Q: The target is a lactose/cellobiose-specific phosphotransferase system IIB subunit from Coriobacteriales, or possibly one domain of it.

Target sequence: MAIRKIMCACGSGLGSSLIVHMNTEEVVKKLGHPEIEVDHTTISDVNPTAADLFVVGADLGDFISNIPDEQKVVLTNILDKNELERKIAAHLS

Starting minibinder: SLREILNMLYIMRRLVKRDYERYKNNPRKFRDLLIAVEEVLEYYEEEFEREADEDDEYYEKAKDLLKEIRNMYKEYSKDYRRRYPYLVNQ

Predicted starting complex, target first:
Amino acid sequence: MAIRKIMCACGSGLGSSLIVHMNTEEVVKKLGHPEIEVDHTTISDVNPTAADLFVVGADLGDFISNIPDEQKVVLTNILDKNELERKIAAHLS
Amino acid sequence: SLREILNMLYIMRRLVKRDYERYKNNPRKFRDLLIAVEEVLEYYEEEFEREADEDDEYYEKAKDLLKEIRNMYKEYSKDYRRRYPYLVNQ
């Protein structure tokens, strides 16, 4: 397992990033990985070296185009924990 | 379930406190935080009402934690208005 840190971000700002962060902490714990560090940030601070995996809202669009697909989870609905769990689990295998 | 609500509220309390300390001197980020906290609070207050069962072992803890976070929101909202009075105009 190569993922030790997940960074959450959304284009609508700090508040949406908080929601994604909360859900991501719960999901990684449920998947058996409570050791993974989760943080959230604003779009201006997103860079490929900030974390091993990025969990982001689809509203970021072109702002995350420089992050490789294997390094990001793009959520169509930031409130959908089933989508989040499914997509994170695929990266943790 | 009331247990799941309680777990999310513990996470919320910790992150809201941290974001307040990180961003209280940035008026835009502080305002964004307050908007998000109010929205997430309203969501979990409604979830709590739907799941409310006074005999559930997590009932009182979830109720008290929701109240605590609502009070934090009120305190942080007052601090925002004090720090940035010219931005509070609707």

Where do they meet?

A: The binder's first two helices face a helical stretch of the target from Leu14 to Glu26, along with a neighbouring strand carrying Asp39 and His40. All structures and binding outcomes here are computed, not measured.

Q: What does valine in place of the binder's Lys29 do?

A: It is expected to enhance affinity. Lys29, in helix 2, only grazes the target's Leu14, Thr42 and Asp45. Valine rests against Leu14, a nonpolar pairing that may explain the gain. This becomes the parent sequence, the best so far and the basis for comparison.

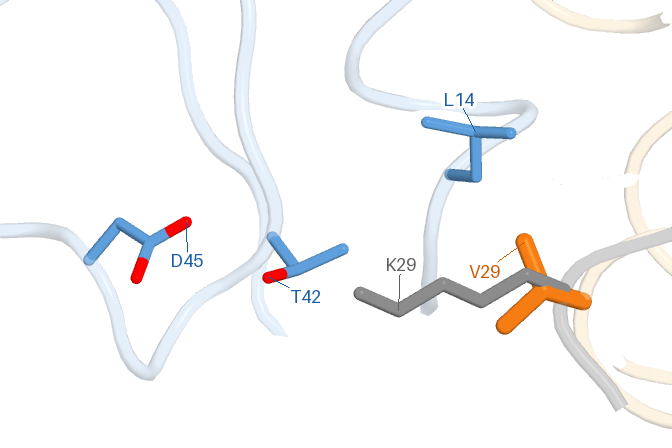
Valine (orange) in place of Lys29 (gray), with the target's Leu14, Thr42 and Asp45 (blue). Here and below, any dashes link polar atoms that lie close in one sampled model; the text follows the consensus of the predictions, so the two can differ.

Q: And alanine in place of Tyr23, in helix 1?

A: That is expected to reduce affinity, so it is dropped. The tyrosine ring lies against the target's Leu14, whereas alanine makes no lasting contact, probably leaving that leucine less covered.

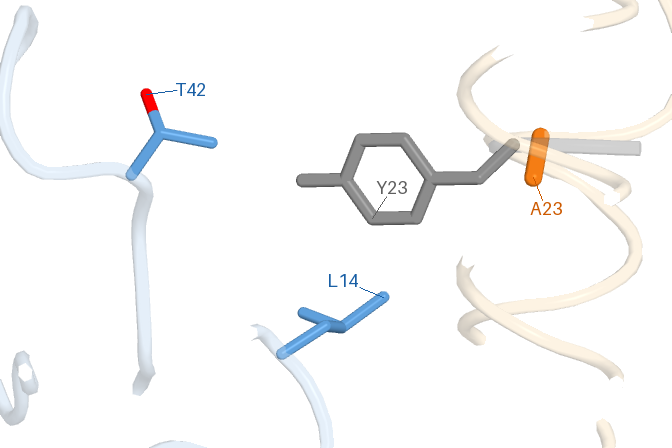
Alanine in place of Tyr23, with the target's Leu14 and Thr42.

Q: What about valine in place of Ala36, in helix 2?

A: Predicted affinity stays about the same. Valine keeps alanine's contact with the target's Gly15 and also reaches Ile19, without evident benefit. The parent sequence keeps alanine.

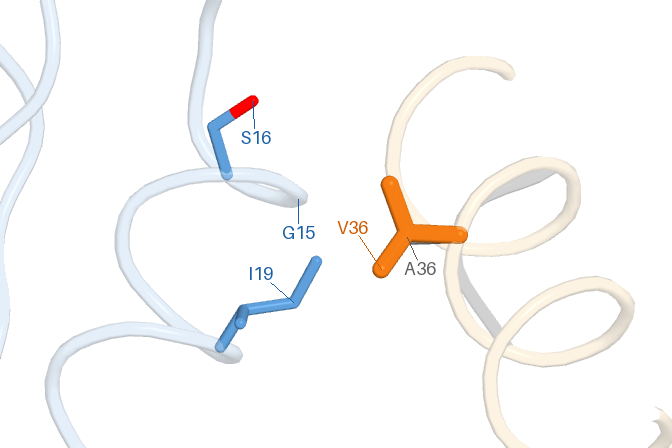
Valine in place of Ala36, with the target's Gly15, Ser16 and Ile19.

Q: How does phenylalanine in place of Tyr80 fare?

A: It is expected to leave affinity essentially unchanged. Neither ring at this helix 3 position engages the target consistently, and tyrosine stays.

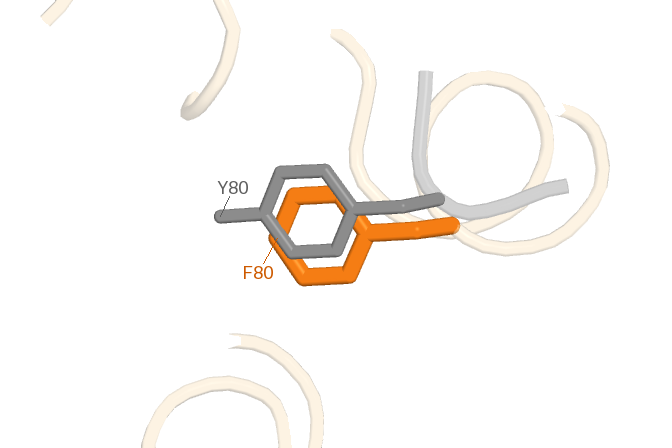
Phenylalanine in place of Tyr80, with no target residue near enough to draw.

Q: And glutamate in place of Asp19, in helix 1?

A: This substitution is expected to reduce affinity. Both acids hydrogen-bond to the target's His40, but glutamate loses aspartate's contact with Leu14. The binder's Tyr23 and Val29 also leave Leu14, and Ala36 leaves Gly15. The extra methylene may shift how the binder sits, and aspartate is retained.

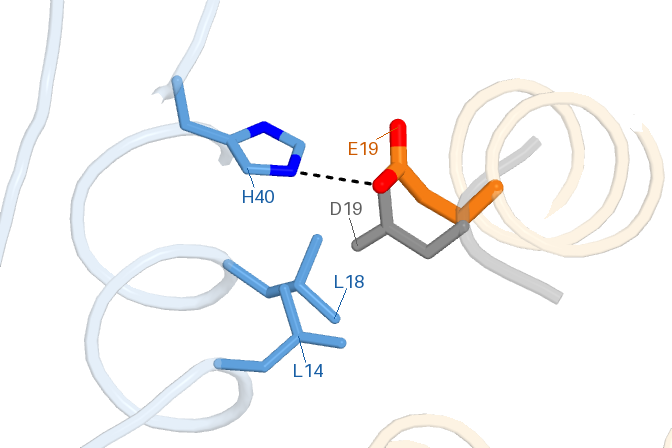
Glutamate in place of Asp19, with the target's Leu14, Leu18 and His40.

Q: What happens with threonine in place of Val40, in helix 2?

A: Little change in affinity is expected. Valine touches the target's Ile19 and Met22, while the similarly shaped but more polar threonine keeps only Met22. The parent sequence stands.

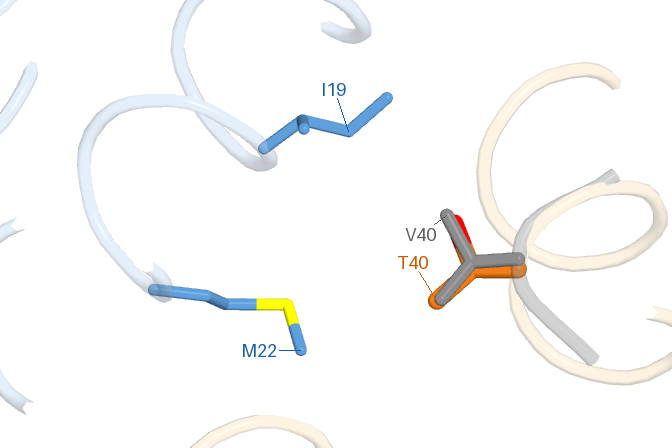
Threonine in place of Val40, with the target's Ile19 and Met22.

Q: And proline in place of Arg14, in helix 1?

A: Affinity is predicted to be about the same. Arginine's salt bridge to the target's Glu25 disappears, and proline, which tends to disrupt helices, offers no replacement. The contacts don't explain this tolerance. Arginine stays.

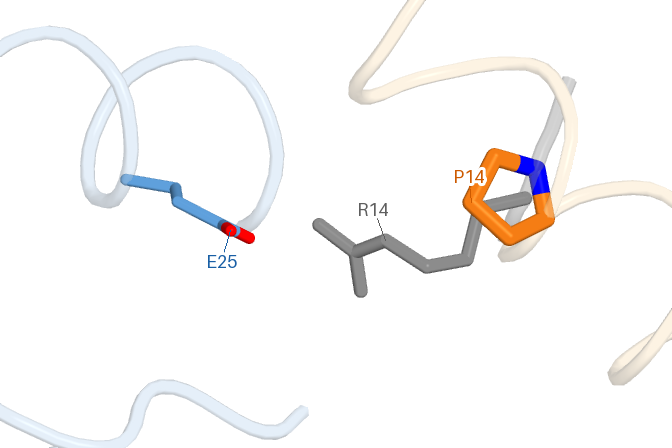
Proline in place of Arg14, with the target's Glu25.

Q: What of phenylalanine in place of Met12, together with aspartate in place of Tyr23?

A: The pair is expected to enhance affinity. In helix 1, Met12 touches the target's Met22, while phenylalanine reaches both Met22 and Leu18. Asp23 gives up tyrosine's contact with the target's Leu14, and Val29 loses it too, but Asp32, Ile35 and Ala36 of helix 2 now meet that leucine. The binder's Ile11 leaves Glu25, and Asp19 no longer lies against His40. Better nonpolar packing may outweigh the losses, though neither substitution can be credited alone. Both enter the parent sequence.

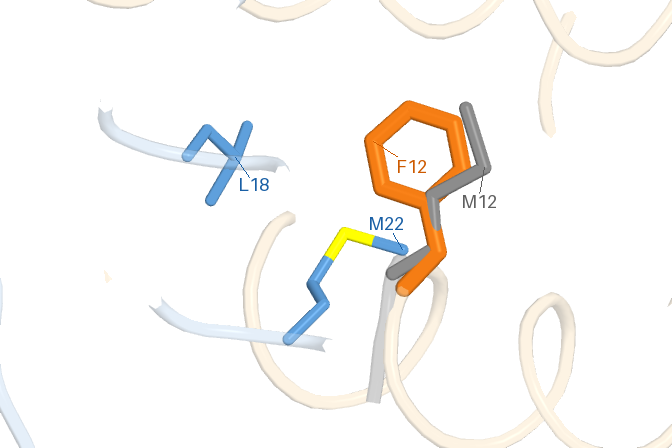
Phenylalanine in place of Met12, with the target's Leu18 and Met22.

Q: And lysine in place of Val29, restoring the starting residue?

A: This is expected to enhance affinity, and it is carried forward. Neither residue now has a stable contact with the target, so the interface gives no direct explanation. Valine's earlier advantage may have depended on reaching the target's Leu14, and lysine generally suits an exposed helical position better.

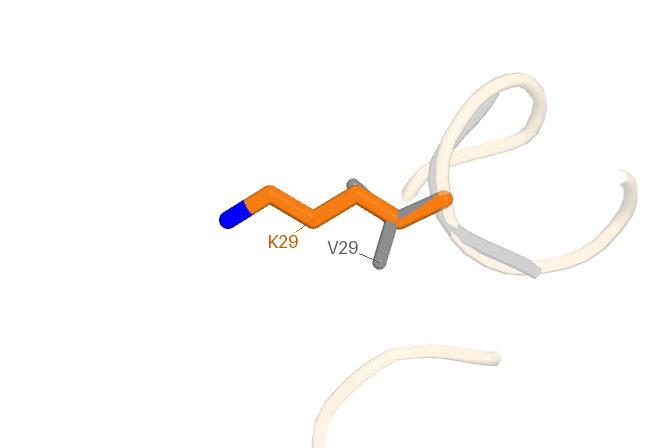
Lysine in place of Val29, with no target residue near enough to draw.

Q: What about tryptophans in place of both Leu15, in helix 1, and Glu39, in helix 2?

A: Together they are expected to reduce affinity greatly. Leu15 rests on the target's His21, whereas Trp15 touches His21 and His40 and hydrogen-bonds to His21 and Glu25. Trp39 touches Gly15, Ser16 and Ile19 but loses glutamate's hydrogen bond to the Gly15 backbone. The binder's Arg22 also loses its salt bridge to the target's Asp39, and Asp32 and Ile35 leave Leu14. The bulky rings may push the helices out of position. Neither is kept.

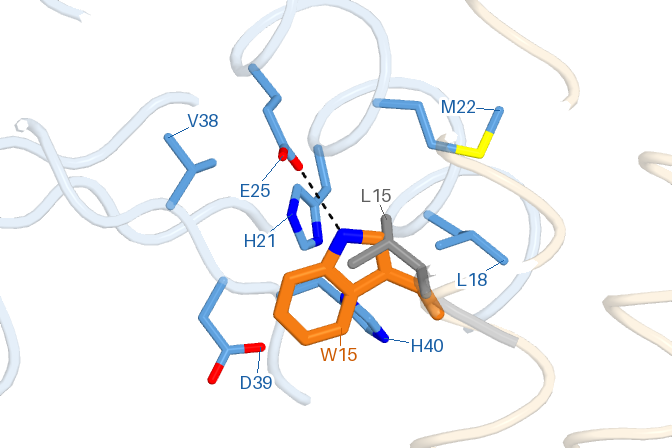
Tryptophan in place of Leu15, with the target's Leu18, His21, Met22, Glu25, Val38, Asp39 and His40.

Q: And glutamine in place of Ile11, with tyrosine in place of Leu15?

A: This design is expected to reduce affinity sharply. Tyrosine keeps leucine's contact with the target's His21, but glutamine only brushes Met22 and Glu26, where isoleucine sat closely. The binder's Met8 leaves Asn23 and Glu26, while Arg14 loses its Glu25 salt bridge and approaches the target's similarly charged Lys29. Helix 1 seems to be unseated, though either substitution could be responsible. Both are dropped.

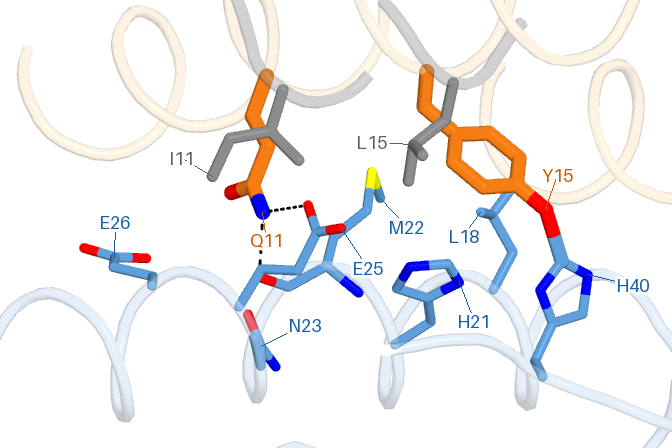
Glutamine in place of Ile11 and tyrosine in place of Leu15, with the target's Leu18, His21, Met22, Asn23, Glu25, Glu26 and His40.

Q: How does glutamate in place of Phe12 fare?

A: It is expected to reduce affinity greatly, and no reliable bound arrangement emerges. Phenylalanine, which stays, covers the target's Leu18 and Met22. Methionine was also accommodated at this position, so the likely problem is burying a charge against nonpolar side chains.

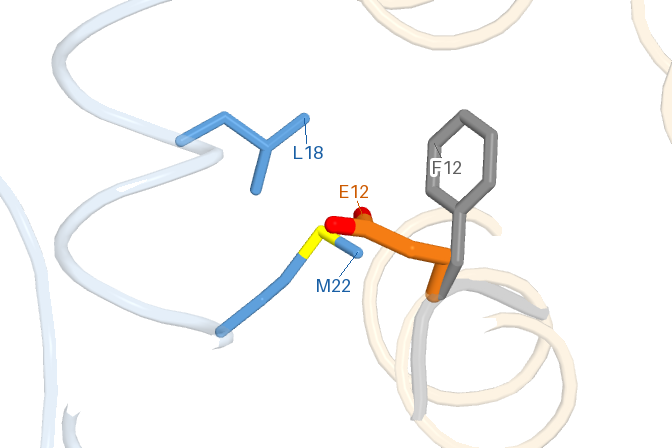
Glutamate in place of Phe12, overlaid on the parent sequence's pose, with the target's Leu18 and Met22.

Q: And lysine in place of Arg18, in helix 1?

A: That is expected to reduce affinity, so arginine remains. It forms a salt bridge with the target's Asp39, while lysine holds no consistent contact despite the same charge. Arginine's longer reach and broad guanidinium group probably matter.

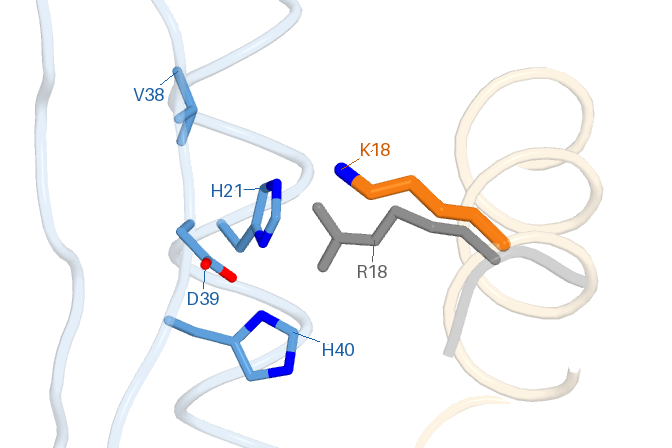
Lysine in place of Arg18, with the target's His21, Val38, Asp39 and His40.

Q: What about valine in place of Arg14, with lysine in place of Glu39?

A: The combination is expected to reduce affinity substantially and is discarded. Neither new residue engages the target, so the Glu25 salt bridge and the Gly15 hydrogen bond both vanish. The binder's Leu15 gains contact with Met22, but Phe12 leaves Leu18, and Asp32 and Ile35 leave Leu14. Lysine cannot accept a backbone hydrogen bond as glutamate can, though its share of the loss is unclear.

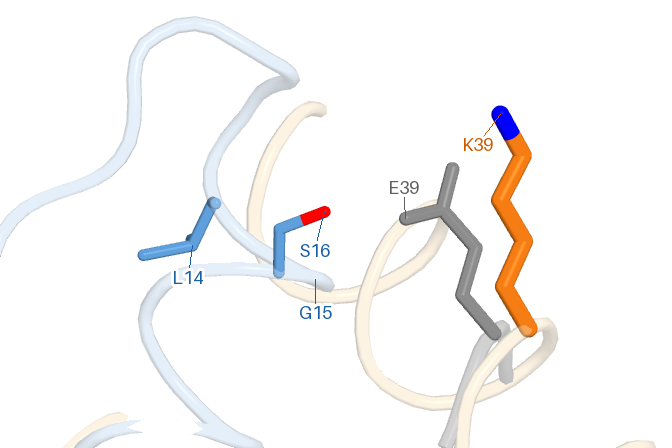
Lysine in place of Glu39, with the target's Leu14, Gly15 and Ser16.

Q: And glutamine in place of Glu4, in helix 1?

A: Affinity is expected to hold roughly level. Neither side chain makes a lasting contact with the target, so this charge seems unimportant. Glutamate stays.

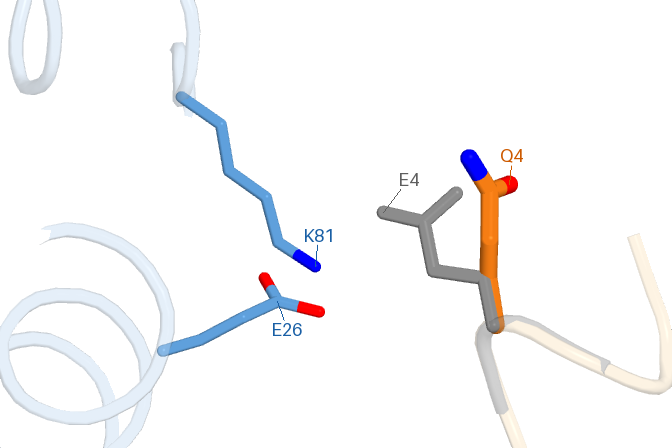
Glutamine in place of Glu4, with the target's Glu26 and Lys81.

Q: What does leucine in place of Arg14 do?

A: It is expected to reduce affinity greatly, and is not kept. The salt bridge to the target's Glu25 is lost with nothing in return. Yet proline lost the same bridge at little predicted cost in an earlier parent sequence, so its value may depend on the surrounding interface.

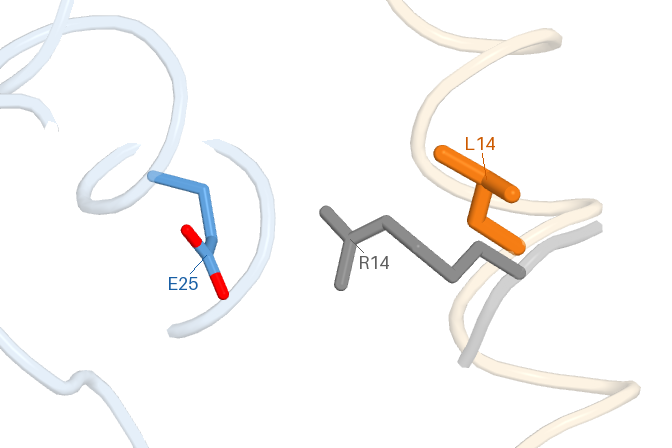
Leucine in place of Arg14, with the target's Glu25.

Q: Which design comes out best overall?

A: The one with phenylalanine in place of Met12 and aspartate in place of Tyr23, with Lys29 restored. It is expected to enhance affinity greatly over the start, and its interface is predicted with confidence.

Final sequence: SLREILNMLYIFRRLVKRDYERDKNNPRKFRDLLIAVEEVLEYYEEEFEREADEDDEYYEKAKDLLKEIRNMYKEYSKDYRRRYPYLVNQ

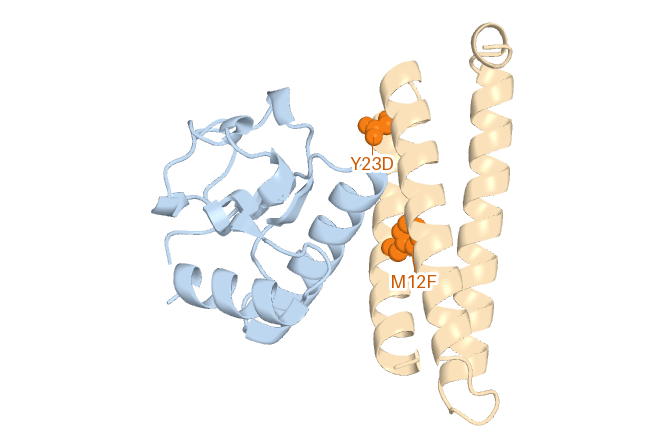
The final complex, with the target pale blue, the binder pale orange and side chains differing from the start as orange spheres.

Q: What does this target want from a binder?

A: The predictions favor nonpolar cover for the target's Leu18, Ile19 and Met22, supplied by the binder's Met8, Ile11, Phe12, Val40, Tyr43 and Tyr44. The binder's Leu15 rests on His21, while Asp32, Ile35 and Ala36 cover the target's Leu14.

Around this core they favor arginines at binder positions 18 and 22 for the target's Asp39, arginine at 14 for Glu25 in the final interface, and glutamate at 39 for the Gly15 backbone.

They disfavor a negative charge at binder position 12, lysine at 18, leucine at 14 and, as seen in an earlier parent sequence, glutamate at 19. Large aromatics at 15, glutamine at 11, and tryptophan or lysine at 39 also warrant caution, although these appear only in paired substitutions.